Client: Which surface of the target, a DUF4240 domain-containing protein from a Gammaproteobacteria bacterium, does this 91-residue minibinder cover?

Target: MKEFIIDTCKWYLDEEMDDASKLDAIENFKSRYEPLLGFLFESELYKHGLPKSFEDWQSLEIKLSDFTEEGLELVMHCHDQWLDSVEKGVSPKNIKLWERELYKIRQDPNESLIQSLN

Starting binder: MVKVSDLNEEQLEVFREIYEFTEENVLKRLGMEAEEVALKVEEKKGKIAMTLITASEDGKEWLVAKFVAEGDAIRFQIRRSKELAKKLKSQ

Folding the sequences together gives this model.
């Protein structure tokens, strides 16, 4: 059985980059995902604390098994919209989309699950 | 309907895993039925890539998700078109 992993654009790192460009790409990956993963961990949605070293950031894969059921629900609902906004220049530190959608899920979990998924 | 006649046994296994994941995790969460979507398959440079699509009201293909099998992993993103995302919110 294969592991399902969120595509975070790290494929780009492994193909045709010199070492300086790889370092820049790893720093860019960290800058994008550090605020998000920190929020998800502190909210008890992502099972792991933030990587503590550059090497750990370089090797990080964000697996679906790394999320609680509630975390997986939020990621499947929000990730594409969030990533699109970041690619268009919105600061990755702006996690308001994730905060708002989590609040909806936790305020009325039965209704939010049904309507958010629809 | 997805045609799988050109896939070898390993590629068919990857296809089944993606199809099961799609049904259990993607369609259910988006409120879509299996009959509303198709899974297109491509092979490039030894990698299996699959694109989950649905039809718009005017017959154009709307993107739902993308998958790429790579070694022991399947990488994926929900990549809903803006039109599909708007339609799903209005339901």
């Amino acid at each position: 059985m294969k592991e399902f992993i969120i595509d975070t654009c790290k494929w780009y790192l492994d193909e045709e980059m010199d070492d300086a460009s790889k370092l820049d790409a790893i720093e860019n990956f960290k800058s994008r995902y550090e605020p998000l993963l920190g929020f998800l961990f502190e909210s008890e949605l992502y099972k792991h604390g933030l990587p503590k070293s550059f090497e750990d950031w370089q090797s990080l894969e964000i697996k679906l098994s790394d999320f609680t059921e509630e975390g997986l629900e939020l990621v499947m609902h929000c990730h594409d919209q969030w990533l699109d906004s970041v690619e268009k220049g919105v600061s990755p530190k702006n996690i308001k989309l994730w905060e708002r959608e989590l609040y909806k899920i936790r305020q009325d979990p039965n209704e939010s699950l049904i309507q958010s998924l629809n | 309907m997805v045609k799988v006649s050109d896939l070898n046994e390993e590629q068919l296994e990857v296809f089944r895993e993606i199809y099961e994941f799609t049904e259990e995790n993607v369609l259910k969460r988006l409120g879509m039925e299996a009959e509303e979507v198709a899974l297109k398959v491509e092979e490039k440079k030894g990698k299996i890539a699959m694109t989950l699509i649905t039809a718009s009201e005017d017959g154009k293909e709307w993107l739902v998700a993308k998958f790429v099998a790579e070694g022991d992993a399947i990488r994926f993103q929900i990549r809903r078109s803006k039109e599909l995302a708007k339609k799903l919110k209005s339901q």

Consultant: It covers a strand near the N-terminus and a neighbouring helical face. The binder's fourth strand pairs with the target's backbone from E3 to D7, while binder F21 and F76 lie against target F4, L64 and M76. Every structure and binding outcome here is computed, not measured.

Client: For the first round, is the binder with E24N and R29Y expected to keep, gain or lose binding?

Consultant: Likely to gain, so it becomes the baseline. Both changes are in the binder's first helix. R29 touched only target M76; tyrosine also reaches target L72 and E73, and its backbone hydrogen-bonds to target H77. Position 24 makes no lasting contact. The broader coverage may help, though the changes are not separated.

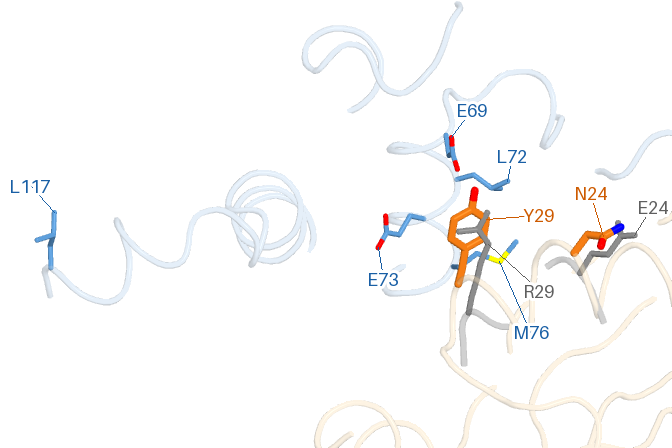
R29Y and E24N with target E69, L72, E73, M76 and L117; old side chains are gray, new ones orange and target residues blue. Each close-up shows one of several predicted models, with close polar atoms joined by dashes; the description keeps to bonds found in a majority of the models.

Client: Would V14T, Y29R, A73E and I74V make a stronger or weaker candidate?

Consultant: Stronger, by prediction, and all four are carried forward. The restored arginine keeps tyrosine's contacts and now forms salt bridges with target E69 and E73, suiting that acidic patch. Binder T14, in the helix, still touches target K2, while binder E73 and V74 preserve the strand contacts. The starting arginine lacked these bridges, so its surroundings probably matter.

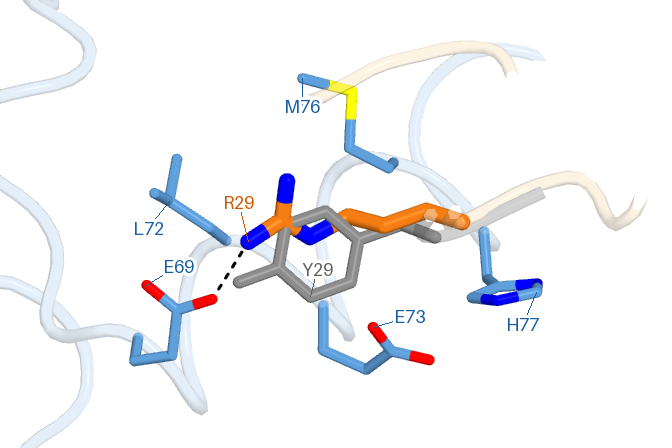
Y29R with target E69, L72, E73, M76 and H77.

Client: Does the variant with F21D, G71D, R80Y and K89S lose affinity?

Consultant: Yes, the predicted loss is large, and no reliable bound arrangement emerges. Aspartate puts charge where binder F21 met the target's hydrophobic F4 and L64. Tyrosine cannot reproduce binder R80's salt bridge to target D80, and replacing G71 may strain a loop that hydrogen-bonds to target K2. Binder K89 only grazed the target. The blame cannot be divided.

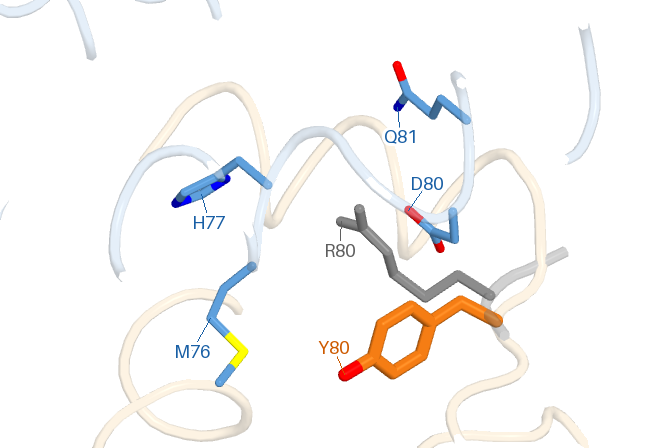
R80Y laid onto the earlier design's pose, with target M76, H77, D80 and Q81.

Client: What are E20D and L84E likely to do to binding?

Consultant: Likely diminish it greatly. Neither helical position has a stable target contact before or after, yet binder R29 loses both salt bridges and its backbone hydrogen bond. Charge in place of leucine might disturb the binder's own packing, but the contacts give no direct explanation.

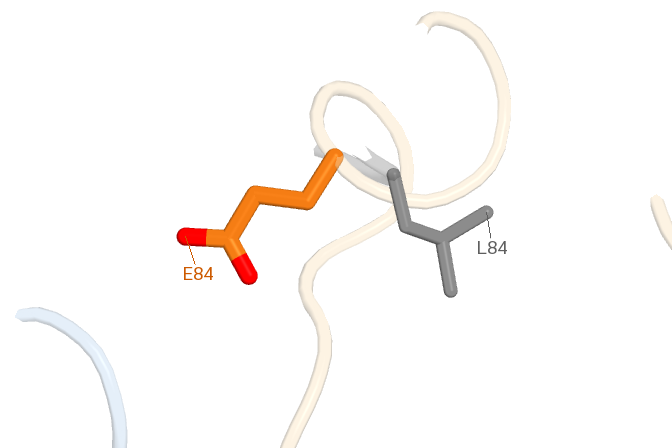
L84E, with no target residue close enough to draw.

Client: What happens to binding if we go with N25S and R29K?

Consultant: It is predicted to get much weaker, with no dependable placement on the target. Binder N25 only brushed target M76. Lysine keeps the charge at 29, but its single amino group may not span target E69 and E73 as arginine's broad tip does. The serine could also contribute.

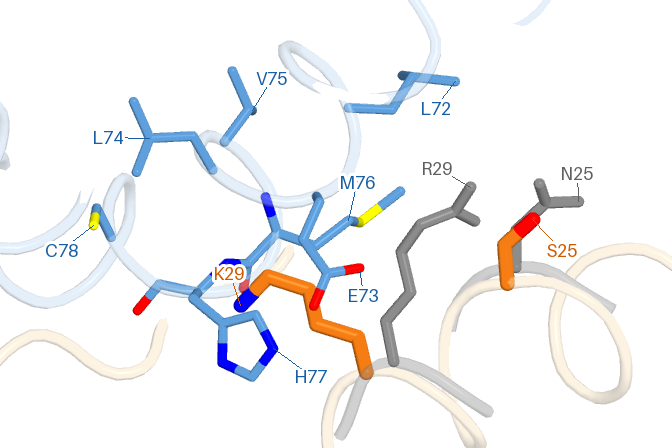
R29K and N25S laid onto the earlier design's pose, with target L72 through C78.

Client: Should E73R with R79H keep, gain or lose binding?

Consultant: Likely to lose a great deal. On the binder's fourth strand, residue 73 leaves target I5 and bridges to target E61, close to the like-charged target K63. Binder R75 loses its own bridge to E61, suggesting the arginines compete. Binder position 79 has only glancing contact with target D80 either way.

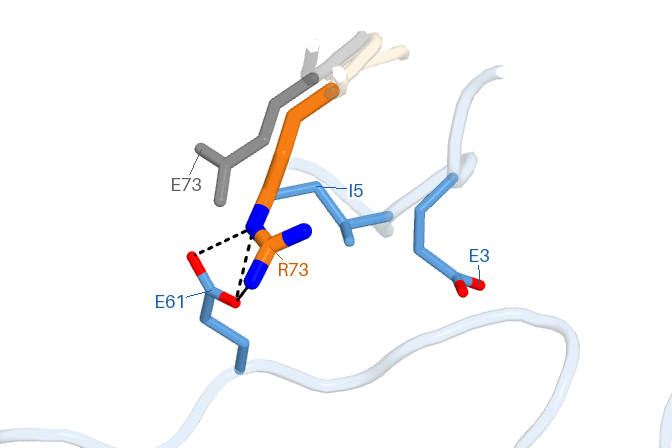
E73R with target E3, I5 and E61.

Client: Is a variant with E73A and Q77Y a stronger or weaker candidate?

Consultant: Much weaker, it seems from the prediction. Alanine still rests on target I5. Tyrosine hydrogen-bonds to target D7, but glutamine's bond to that residue's backbone is gone, and binder R29 loses its links to target E69 and H77. The bulky ring may shift how the binder sits, despite new contacts from binder R79.

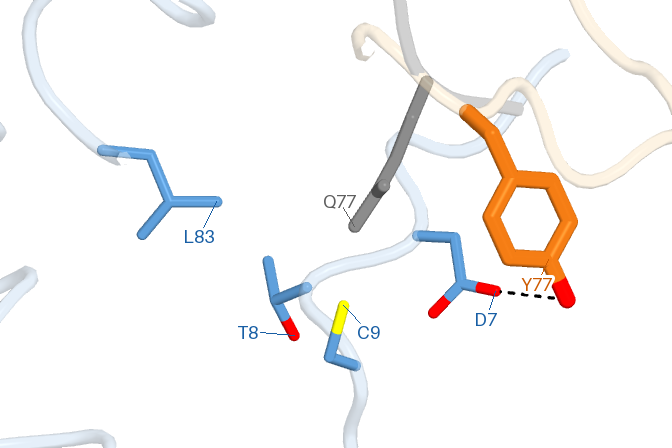
Q77Y with target D7, T8, C9 and L83.

Client: Do R29T and I78H cost affinity?

Consultant: Yes, a large loss is predicted. Short, uncharged threonine retains only target M76, giving up both salt bridges. On the binder's strand, histidine gains a hydrogen bond to target H79 but abandons isoleucine's hydrophobic contact with target M76. That polar gain apparently cannot cover the losses.

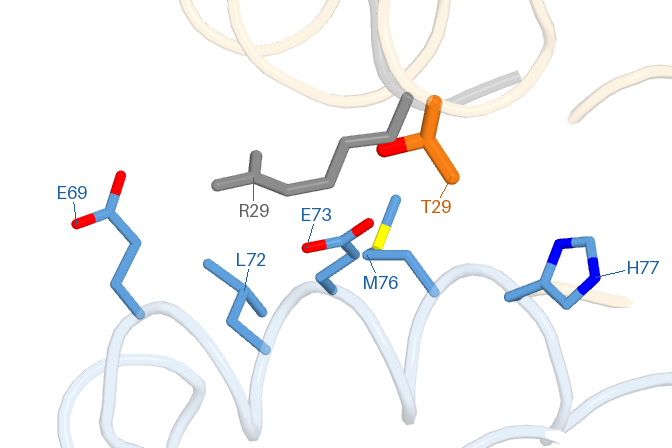
R29T with target E69, L72, E73, M76 and H77.

Client: How are L30P, E73M, V74A and F76L likely to affect binding?

Consultant: They likely diminish it severely; the model cannot settle on a complex. Binder V74 and F76 both pair with the target's strand and cover target F4, so shrinking them plausibly leaves gaps. Proline may distort the helix at binder 30, which skimmed target M76, and methionine replaces a residue resting on target I5. No single cause is isolated.

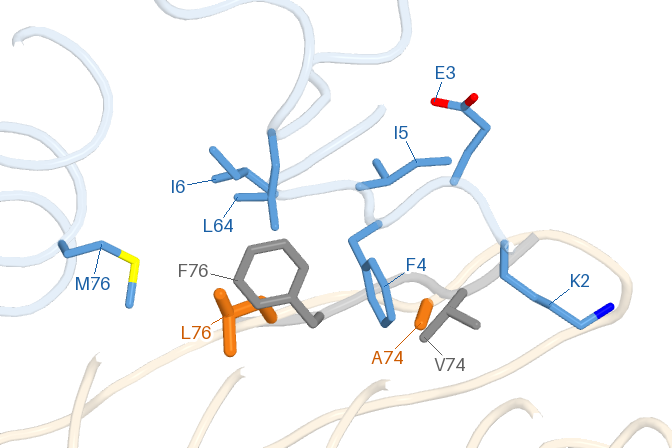
F76L and V74A with target K2, E3, F4, I5, I6, L64 and M76.

Client: And if we go with E17N, F21I, R29G and Q77F?

Consultant: Predicted binding gets far weaker, again without a trustworthy pose. Glycine removes the side chain bridging target E69 and E73, and isoleucine replaces the ring against target F4 and L64. Phenylalanine cannot make glutamine's hydrogen bond to target D7, and asparagine may fall short of target K2. Several anchors are probably compromised together.

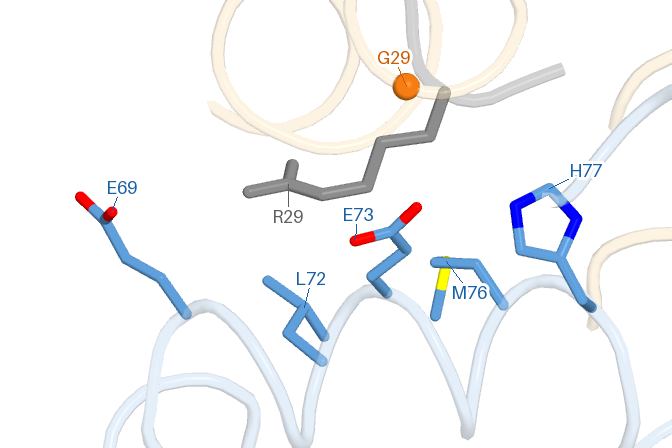
R29G with target E69, L72, E73, M76 and H77.

Client: Is the variant with E36L and T54Y expected to keep, gain or lose binding?

Consultant: Likely to gain, making it the new baseline. These positions, on the binder's first and second strands, have no persistent target contact before or after. Elsewhere, binder V26, L30 and R79 now rest on target M76, H77 and L83 respectively, while some contacts with target K2 and F4 fade. The new side chains may adjust the binder's own packing, an indirect effect the contacts cannot confirm.

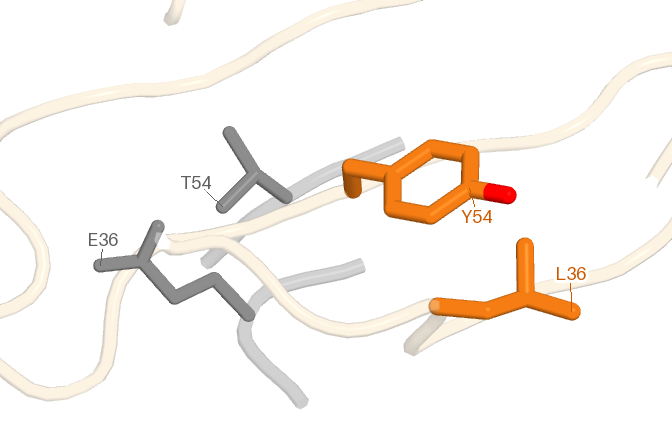
E36L and T54Y, with the old binder laid onto the new pose and no target residue close enough to draw.

Client: Would F21R with V68A be stronger or weaker?

Consultant: Far weaker in the prediction, with no convincing complex. Arginine brings charge to the hydrophobic patch at target F4 and L64, probably a poor match. Binder V68, on the third strand, has no regular target contact, but trimming it could loosen the fold.

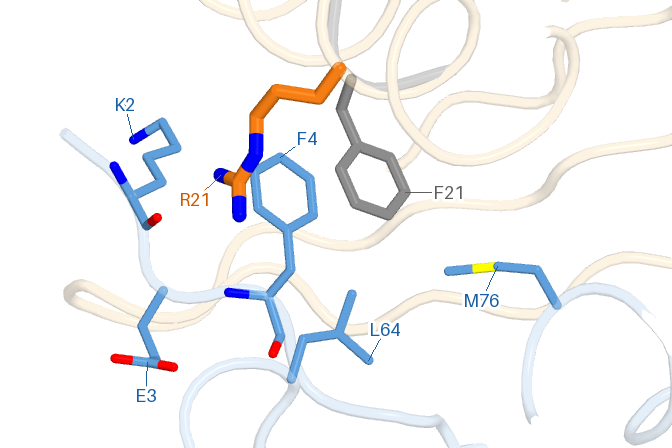
F21R laid onto the earlier design's pose, with target K2, E3, F4, L64 and M76.

Client: Does the variant with R29M and F76W lose affinity?

Consultant: Yes, predicted affinity falls. Methionine preserves the packing on target L72 and M76 but cannot form salt bridges. Tryptophan maintains the strand pairing and most hydrophobic contacts, yet loses target I6, so a larger ring buys no extra coverage. Either change could be responsible.

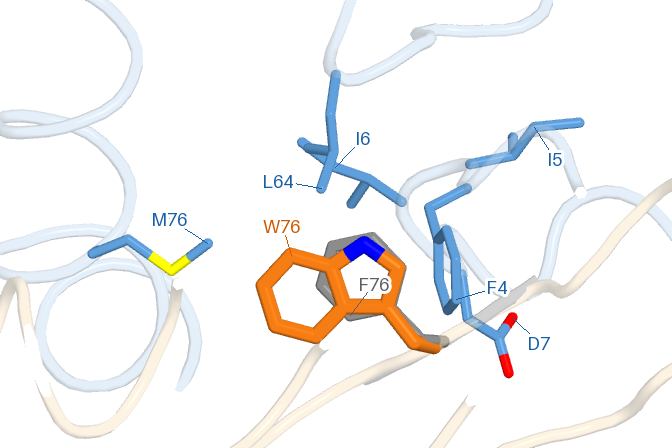
F76W with target F4, I5, I6, D7, L64 and M76.

Client: What are L30P and R79F likely to do?

Consultant: Likely diminish binding. In this baseline, binder R79 lies on target L83 and bridges to target D84 and E87; phenylalanine keeps none of that. Proline loses leucine's contact with target H77 and may bend the helix, which would fit neighbouring binder R29 losing target E69 and M76.

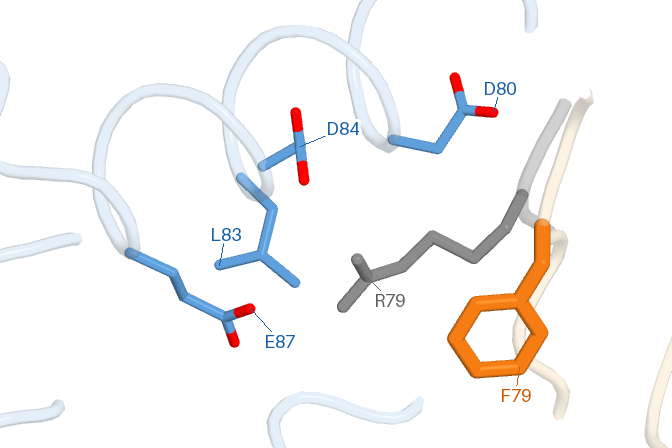
R79F with target D80, L83, D84 and E87.

Client: What happens with E17M and K44H?

Consultant: Nothing really; predicted binding is roughly unchanged, and the baseline stays. Methionine keeps the helix's contact with target K2 and adds target F4, without evident benefit. Binder position 44, on the first strand, does not engage the target with either side chain.

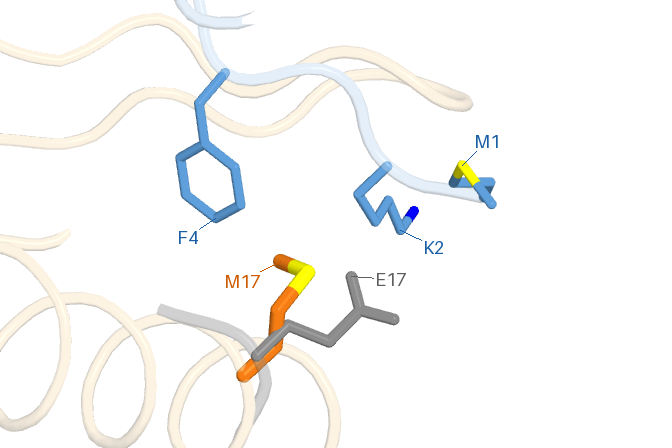
E17M with target M1, K2 and F4.

Client: Should E17W, K28A, L30F and F67W keep, gain or lose binding?

Consultant: Likely to lose heavily. Tryptophan at binder 17 trades target K2 for F4, while tryptophan on the third strand at 67 loses F4. Phenylalanine at binder 30 loses target H77, and position 28 has no steady contact either way. Binder R29's bridges also disappear, suggesting that the added bulk unseats the helix.

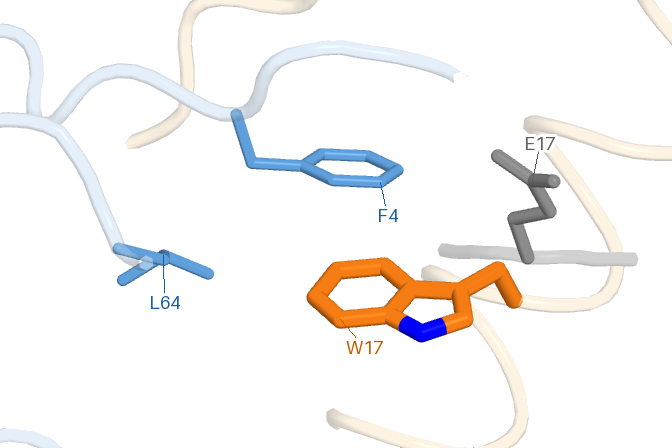
E17W with target F4 and L64, the old binder laid onto the new pose.

Client: Would F21L with D72E be a stronger or weaker candidate?

Consultant: Weaker, according to the model. Leucine still touches target F4 and L64, and the binder's loop residue 72 retains its backbone pairing with target E3. Leucine may fill the patch less fully than a ring, but the contacts alone do not explain the decline.

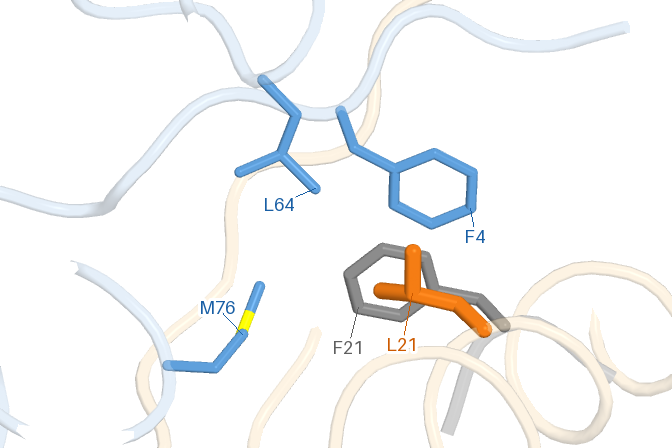
F21L with target F4, L64 and M76.

Client: Which design comes out best overall?

Consultant: The baseline from the E36L and T54Y round, which also carries V14T, E24N, A73E and I74V. Its modelled interface is confident, and it is predicted to bind far better than the start.

Final binder: MVKVSDLNEEQLETFREIYEFTENNVLKRLGMEAELVALKVEEKKGKIAMTLIYASEDGKEWLVAKFVAEGDEVRFQIRRSKELAKKLKSQ

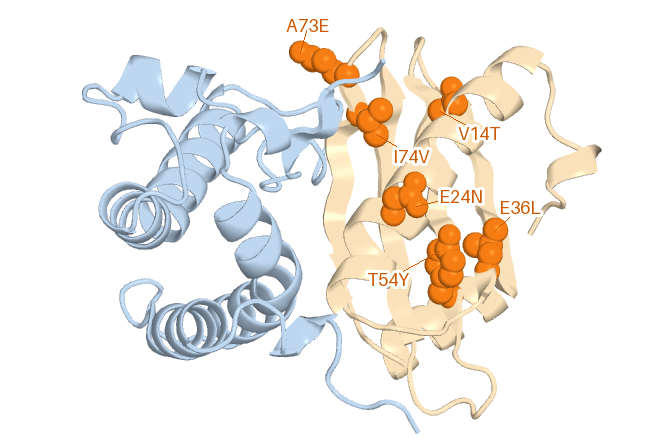
The whole final complex, with the target pale blue, the binder pale orange and side chains that differ from the start as orange spheres.

Client: So what does this target want from a binder?

Consultant: The predictions favor a strand that pairs with the target's E3 to D7, with hydrophobic cover around target F4 from binder F21, F67, V74 and F76. Binder Q77 supplies a hydrogen bond to the backbone of target D7, and V26 and L30 rest on target M76 and H77.

Around that core, they favor arginines facing acidic residues: binder R29 to target E69 and E73, R75 to E61, R79 to D84 and E87, and R80 to D80.

They disfavor charge at binder 21, resized side chains at 21 or 76, proline at 30, a second arginine beside target E61, and added bulk at several interface positions at once. Changes always come in groups here, so these single-position lessons are inferences. Positions away from the target also deserve care, since changing them can move predicted binding in either direction.